The starting design is a 92-residue minibinder against shikimate kinase from Nitrososphaerota. Its helices cover a largely helical face of the target, while its tail pairs with a target strand and ends at a glycine-rich loop. Every structure and outcome here is computed, and no binding has been measured.

Target sequence: MANVITGNPGVGKHSITKKIAKKLEIEIIDINKIVIETGLFEKKAESLDVNINELKKIMAKRIPRNSIIVGHLAPHIIPKKQVETAIVLRKNPYELALIYKKRKYSNQKQLDNLGSEILGIVSYDTIRKFGRDKTFEINVSSRSTSSTIKKIISVFNRKSRGDIIDWLSLVGERNDLNKFFSH

Starting binder: MLTEEDKAFIEELKAFLDRVEKGEKVDQKEGVALYRRFLKLLRREPEALEKVFDPNKGFQLFFTVFGGDPAPYGRSRRADKKNPRYRLDLDD

The predicted pose of the binder on its target:
Amino acid sequence: MANVITGNPGVGKHSITKKIAKKLEIEIIDINKIVIETGLFEKKAESLDVNINELKKIMAKRIPRNSIIVGHLAPHIIPKKQVETAIVLRKNPYELALIYKKRKYSNQKQLDNLGSEILGIVSYDTIRKFGRDKTFEINVSSRSTSSTIKKIISVFNRKSRGDIIDWLSLVGERNDLNKFFSH
Amino acid sequence: MLTEEDKAFIEELKAFLDRVEKGEKVDQKEGVALYRRFLKLLRREPEALEKVFDPNKGFQLFFTVFGGDPAPYGRSRRADKKNPRYRLDLDD
């Protein structure tokens, strides 16, 4: 059985996965690398468009036991039956906004990704694919990388159920919904 | 398993979406409350909900009420149901 780590841009999913994989001495299956190696994409201004039907076929043949699969496309291409645990990394949208500004994302790209995080869309897609019993959220905000890794491993061992995250309440309480969702 | 309360909520959600689709101005606080209830139901009973309601319309509810692009992260805006394309961002 394999494990999945996913999340929006800015959560540090690849960096965290590399450290966990080294600690546990297990293989990383990096979806981004596979997409690049296979050429199954069309270039766009700020992203790649990926046809998931072809990528699904490749992934069905490539998942070793005791591996970590990393990438935000995981819920759309990884077979449910091969996944024991799926981790959705979550980050405070105010912290993400600063990261996206520093990365100089276009306004549209910033709003798309911030909206996805606030509304929990990656978490929903992950639950839909792998099931509520296999999907856990971990908040990376205000937490060291070492603490995050320990929390993820505890979830793998079913000694933790992760975090409860409600960014919509946070943003709503600050009267900032229009900051993230205005036209 | 959907309760009778869940089914009544789904009808309320559908009615709200119909008003928005017809171009009616709607209360943003009502939209947020409906969206939060939608997320709770979706996490509790995803398979049962999908039999009677398209969850993508629930996600679009929020963007329609507040504006913005309804495209979810990880999906192409040019989605073809037979050949779906998803947006991939290579950044960590």
């Amino acid at each position: 059985m394999a494990n999945v780590i996913t999340g929006n841009p800015g959560v540090g999913k690849h960096s965290i996965t590399k450290k966990i994989a080294k600690k546990l001495e297990i293989e990383i299956i990096d979806i981004n690398k596979i997409v690049i190696e296979t050429g199954l994409f069309e270039k766009k201004a700020e992203s790649l468009d990926v046809n998931i039907n072809e990528l699904k076929k490749i992934m069905a043949k490539r998942i070793p036991r005791n591996s970590i699969i990393v990438g935000h496309l995981a819920p759309h291409i990884i077979p449910k039956k091969q996944v024991e645990t799926a981790i959705v990394l979550r980050k405070n949208p105010y912290e993400l906004a600063l990261i996206y500004k520093k990365r100089k994302y276009s306004n549209q790209k910033q709003l798309d990704n911030l909206g996805s995080e606030i509304l929990g869309i990656v978490s929903y897609d992950t639950i839909r694919k792998f099931g509520r019993d296999k999907t856990f959220e971990i908040n990376v905000s205000s937490r060291s990388t070492s603490s995050t890794i320990k929390k993820i491993i505890s979830v793998f061992n079913r000694k933790s159920r992760g975090d409860i995250i409600d960014w919509l309440s946070l943003v709503g309480e600050r009267n900032d919904l229009n900051k993230f969702f205005s036209h | 398993m959907l309760t009778e309360e869940d089914k009544a909520f789904i009808e309320e959600l559908k009615a709200f979406l119909d008003r928005v689709e017809k171009g009616e101005k709607v209360d943003q606080k009502e939209g947020v409350a409906l969206y939060r209830r939608f997320l709770k139901l979706l996490r509790r009973e995803p398979e049962a909900l999908e039999k009677v309601f398209d969850p993508n319309k629930g996600f679009q509810l929020f963007f329609t009420v507040f504006g913005g692009d309804p495209a979810p992260y990880g999906r192409s805006r040019r989605a073809d149901k037979k050949n779906p394309r998803y947006r991939l961002d290579l950044d960590d």

The binder's second and fourth helices lay nonpolar side chains over target Leu119, Ile121, Tyr124, Leu168, Leu177 and Phe181, with salt bridges nearby. In the tail, binder Tyr86 and Leu88 form backbone hydrogen bonds with target Val50 and Leu48, and binder Asp92 meets the target backbone from Gly10 to Ser15. Each round makes a substitution in the template, meaning the best design so far.

Round 1 changes phenylalanine 63 to tyrosine, and computed binding goes up sharply. In the binder's fourth helix, the phenylalanine lies against target Leu119, whereas the tyrosine meets Phe181. Nearby, binder Phe66 gains contact with target Asn178 and Ser182. Tyrosine keeps the ring and adds a hydroxyl, but this model shows no hydrogen bond from it to the target, so the benefit may come from how the helix settles. This variant becomes the template.

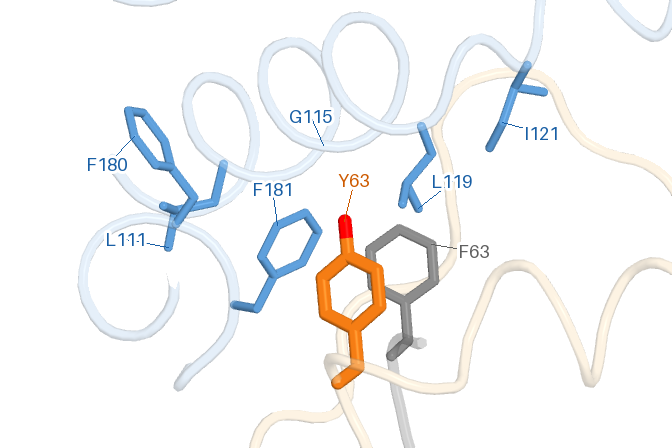
Phenylalanine 63 to tyrosine, with the old side chain gray, the new one orange, and target residues, including Leu119 and Phe181, blue. These views use one predicted model apiece and draw its polar contacts as dashes; some don't hold up in repeat predictions, and the text doesn't count them.

In round 2, glutamate 50 to glutamine is predicted to be severely damaging. From the third helix, the glutamate forms a salt bridge with target Arg128 and a hydrogen bond with Tyr124. Glutamine, similar in size but neutral, hydrogen-bonds to Arg128 and gives up both original bonds. Binder Phe62 also leaves its hydrophobic partners. The charge probably matters here, and the template keeps glutamate.

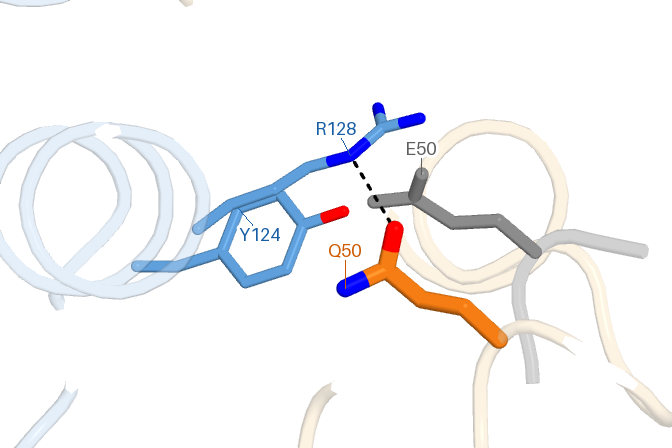
Glutamate 50 to glutamine, beside target Tyr124 and Arg128.

Round 3 takes alanine 71 to serine, which is inferior by the score. This fifth-helix alanine only grazes target Asp112, and serine finds no lasting partner. Farther away, binder Pro84 and Arg85 lose their packing against target Ile52 and Asn51. Serine's weaker preference for helices may contribute. Alanine stays.

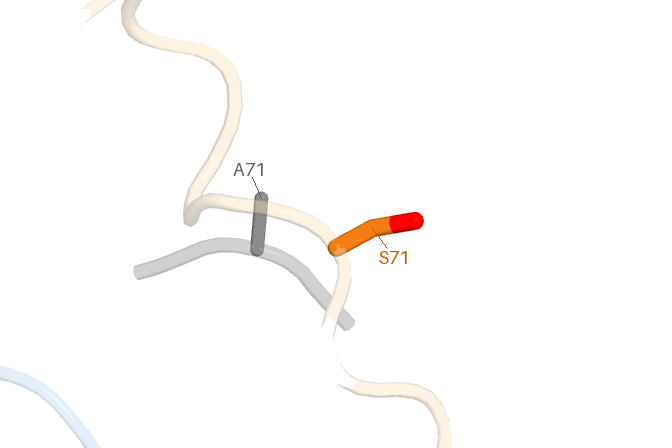
Alanine 71 to serine, with no target residue near enough to show.

With aspartate 69 to leucine in round 4, computed binding goes down. In the template, this loop residue shares a backbone hydrogen bond with target His183. Leucine loses that bond and merely brushes target Gln108 and Phe181. A side chain can influence a backbone bond by changing the shape of its loop, which may be happening here. The substitution is dropped.

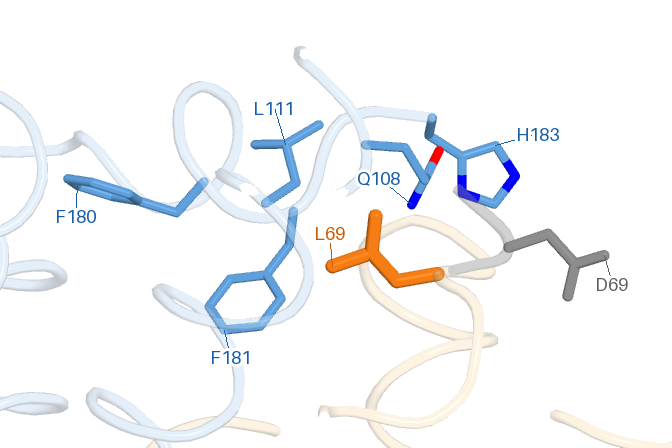
Aspartate 69 to leucine, near target Gln108, Phe181 and His183.

Round 5, phenylalanine 66 to leucine, is predicted to be damaging. The ring projects from the fourth helix onto target Leu177, Asn178, Phe181 and Ser182. Leucine keeps only Phe181 of these and picks up Leu119, while binder Phe62 loses its packing. Hydrophobicity alone seems unable to replace a broad aromatic face, and phenylalanine remains.

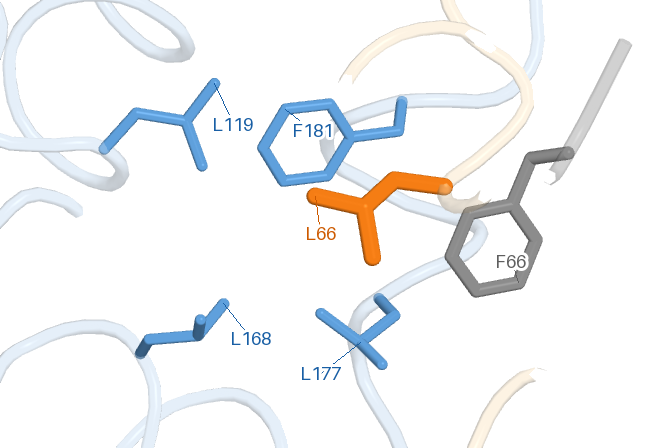
Phenylalanine 66 to leucine, with the old binder overlaid on the new pose, among target Leu119, Leu168, Leu177 and Phe181.

Round 6 changes alanine 71 to tyrosine, and the result is inferior to the template by the score. Despite its reach, tyrosine makes no stable target contact in place of alanine's faint touch on target Asp112. As with serine, packing by binder Pro84 and Arg85 is lost. Both replacements favor helices less than alanine does, so the cost may lie in the binder's own shape. The template is unchanged.

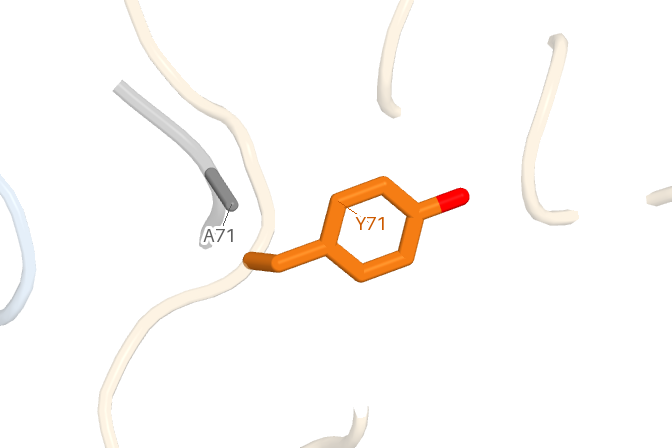
Alanine 71 to tyrosine, with no target residue within drawing range.

In round 7, phenylalanine 66 to threonine sends computed binding down. The small, branched side chain still touches target Phe181 but no longer reaches Leu177, Asn178 or Ser182. Together with the leucine result, this suggests that the site needs a large side chain to span it. Phenylalanine is again retained.

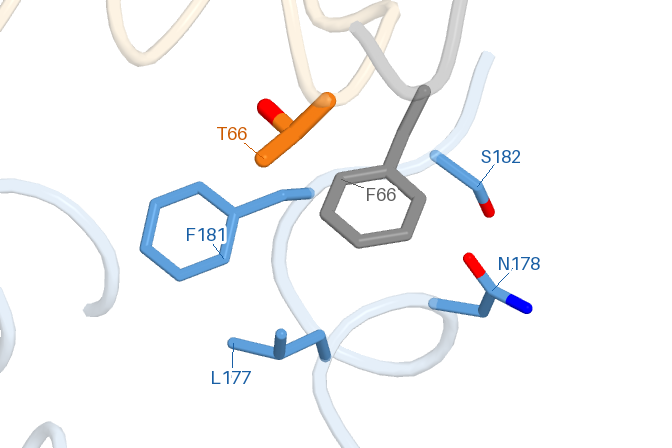
Phenylalanine 66 to threonine, facing target Leu177, Asn178, Phe181 and Ser182.

Tyrosine 63 to isoleucine, in round 8, is predicted to be damaging. Isoleucine trades target Phe181 for Leu119, the partner of the original phenylalanine, and binder Phe66 lets go of target Asn178 and Ser182. Much of round 1 is thus reversed, supporting the idea that tyrosine seats this helix better than either purely nonpolar residue. Tyrosine stays.

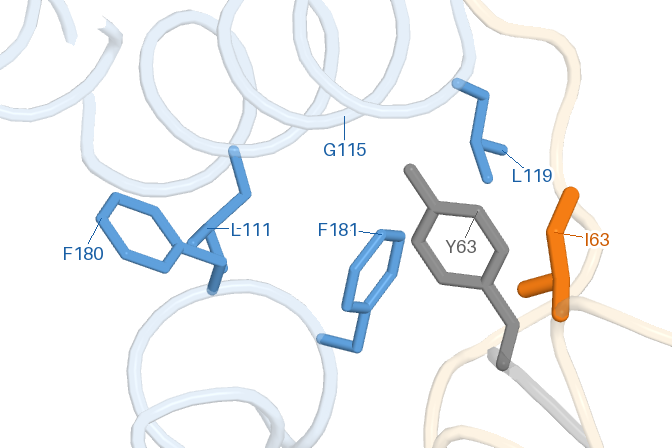
Tyrosine 63 to isoleucine, near target Gly115, Leu119 and Phe181.

Round 9 converts proline 46 to alanine, and computed binding falls. The proline, in the third helix, rests against target Arg128, whereas alanine has no consistent contact. Binder Tyr73 gains a hydrogen bond to target His72, which evidently does not compensate. Either proline's packing or its rigid backbone could be useful here, and the template keeps it.

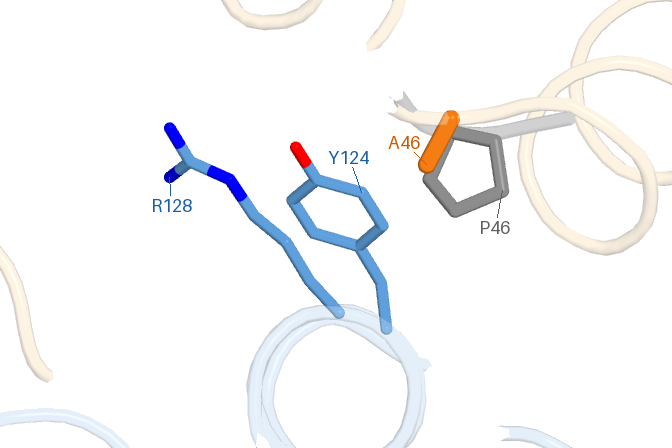
Proline 46 to alanine, beside target Tyr124 and Arg128.

Round 10 converts proline 72 to alanine, which is predicted to be strongly advantageous. Local contacts explain little: this fifth-helix proline has no firm partner in the template, and alanine only skims target Asp112. Elsewhere, binder Gln28 reaches target Leu177 and Asn178, and binder Tyr63 hydrogen-bonds to the backbone of Asp112. Binder Phe62 loses its packing, as in rounds 2 and 5, so that loss need not be harmful. Removing proline restores a backbone NH and may let the helix relax into a better fit. This variant is the new template.

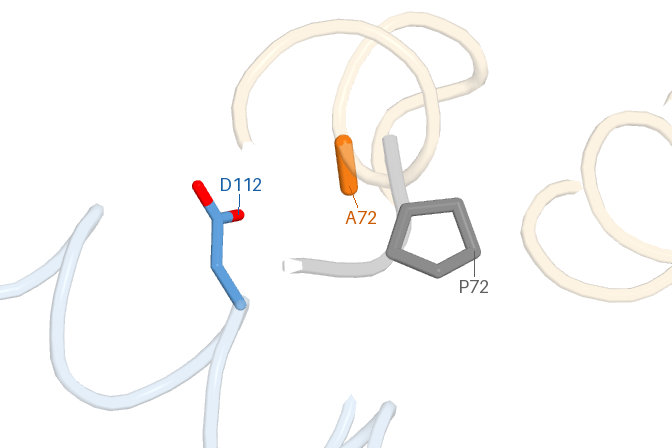
Proline 72 to alanine near target Asp112, with the old binder superimposed on the new pose.

In round 11, alanine 8 to glutamate leaves computed binding about level. Neither residue engages the target from this position in the first helix. A hydrogen bond appears between the backbone of binder Gly67 and target Ser182, without evident benefit. The substitution is not carried forward.

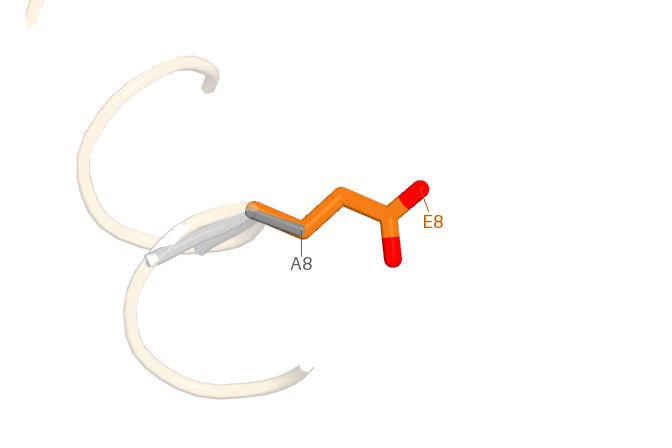
Alanine 8 to glutamate, with no target residue close enough to appear.

Round 12, serine 76 to glutamine, is superior by the score. Serine, in the fifth helix, has no regular contact with the target. The longer glutamine lies against target Asp112 and hydrogen-bonds to its backbone. That added reach plausibly outweighs the loss of the bond between binder Gln28 and target Asn178. Glutamine joins the template.

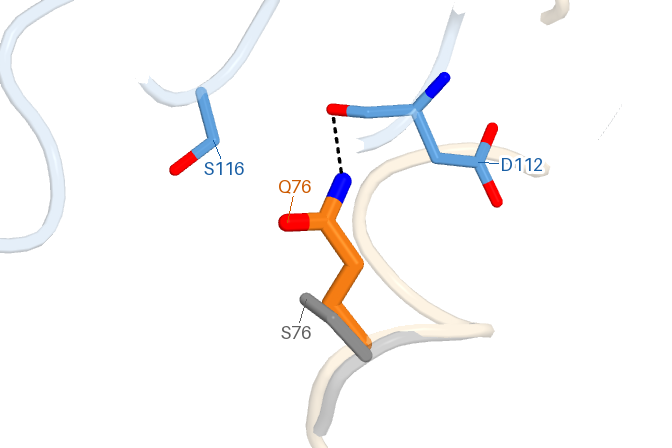
Serine 76 to glutamine, next to target Asp112 and Ser116.

Arginine 78 to lysine, in round 13, is predicted to be tolerated, with no clear gain or loss. The loop arginine forms a salt bridge with target Asp49, which lysine does not maintain despite its like charge. The bridge appears dispensable, perhaps because binder Arg85 also pairs with Asp49. The template retains arginine.

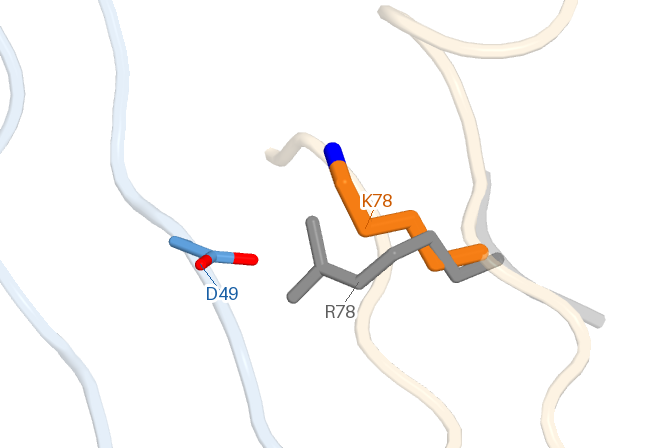
Arginine 78 to lysine, near target Asp49.

Round 14 changes tyrosine 86 to histidine, and computed binding holds roughly steady. In the binder's strand, both residues pair through their backbone with target Val50 and fit against Ile52, Leu73 and His76. Histidine adds a hydrogen bond to His76. The shared pairing and packing probably count for more than the extra bond, and tyrosine stays.

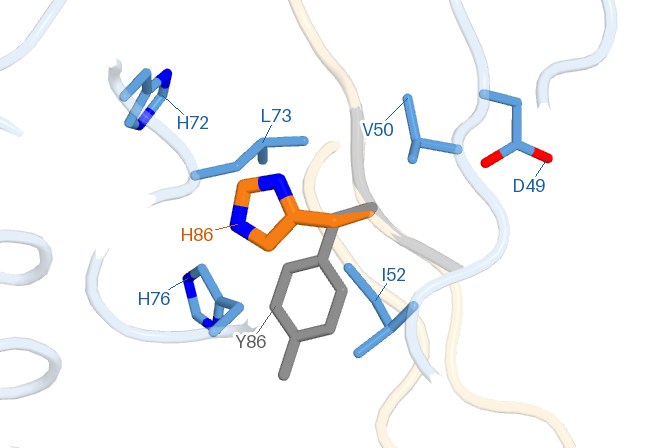
Tyrosine 86 to histidine, among target Val50, Ile52, Leu73 and His76.

In round 15, leucine 42 to histidine is about equal to the template by the score. Leucine, in the second helix, touches target Tyr124. Histidine keeps that contact, bonds to the Tyr124 backbone and reaches Ile127 and Arg128. However, binder Arg43 and Glu50 lose their hydrogen bonds to target Ser123 and Tyr124, so gains and losses may cancel. Leucine is kept.

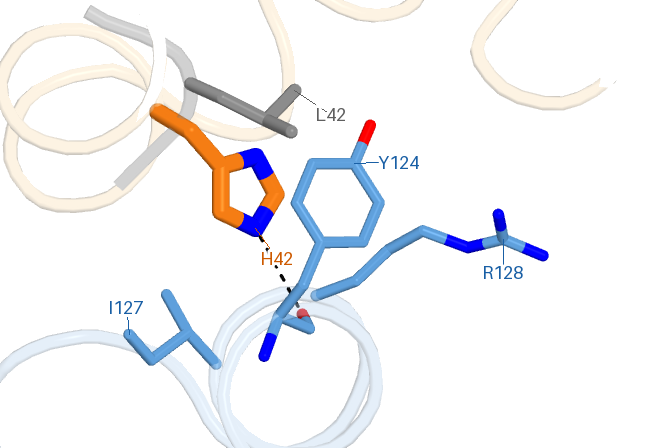
Leucine 42 to histidine, against target Tyr124, Ile127 and Arg128.

The best design is the template from round 12, far superior to the start by the score and with a confidently predicted interface. It combines phenylalanine 63 to tyrosine, proline 72 to alanine and serine 76 to glutamine.

Final binder: MLTEEDKAFIEELKAFLDRVEKGEKVDQKEGVALYRRFLKLLRREPEALEKVFDPNKGFQLFYTVFGGDPAAYGRQRRADKKNPRYRLDLDD

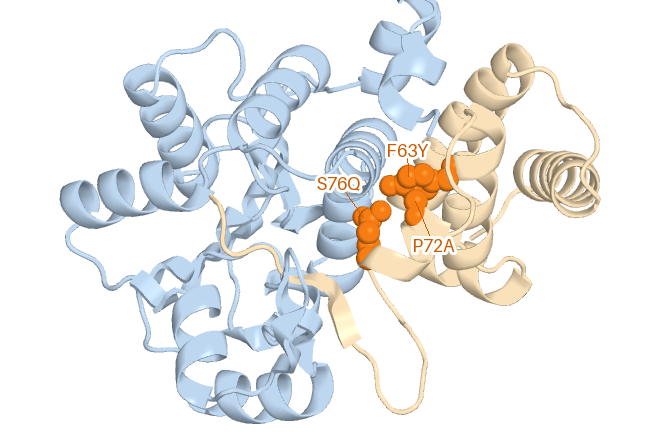
The final complex, with the target pale blue, the binder pale orange, and the side chains that differ from the start as orange spheres.

Against this target, the predictions favor aromatic side chains on the patch around target Leu119 and Phe181. Binder position 66 does best with phenylalanine, and position 63 with tyrosine, which in the final model also hydrogen-bonds to the backbone of target Asp112 and Ser116. Near target Arg128, they favor a negative charge at binder position 50 and proline at 46. In the binder's fifth helix, they favor alanine at 71 and 72, and a glutamine at 76 long enough to reach target Asp112.

The binder's tail supplies strand pairing through Tyr86, where histidine serves about equally, and through Leu88, while Asp92 holds the target's glycine-rich loop. The roles of those last two rest on modelled contacts alone. In the binder, the predictions argue against neutralizing Glu50, putting smaller nonaromatic residues at 63 or 66, replacing Asp69 with leucine or Pro46 with alanine, placing serine or tyrosine at 71, and leaving proline at 72.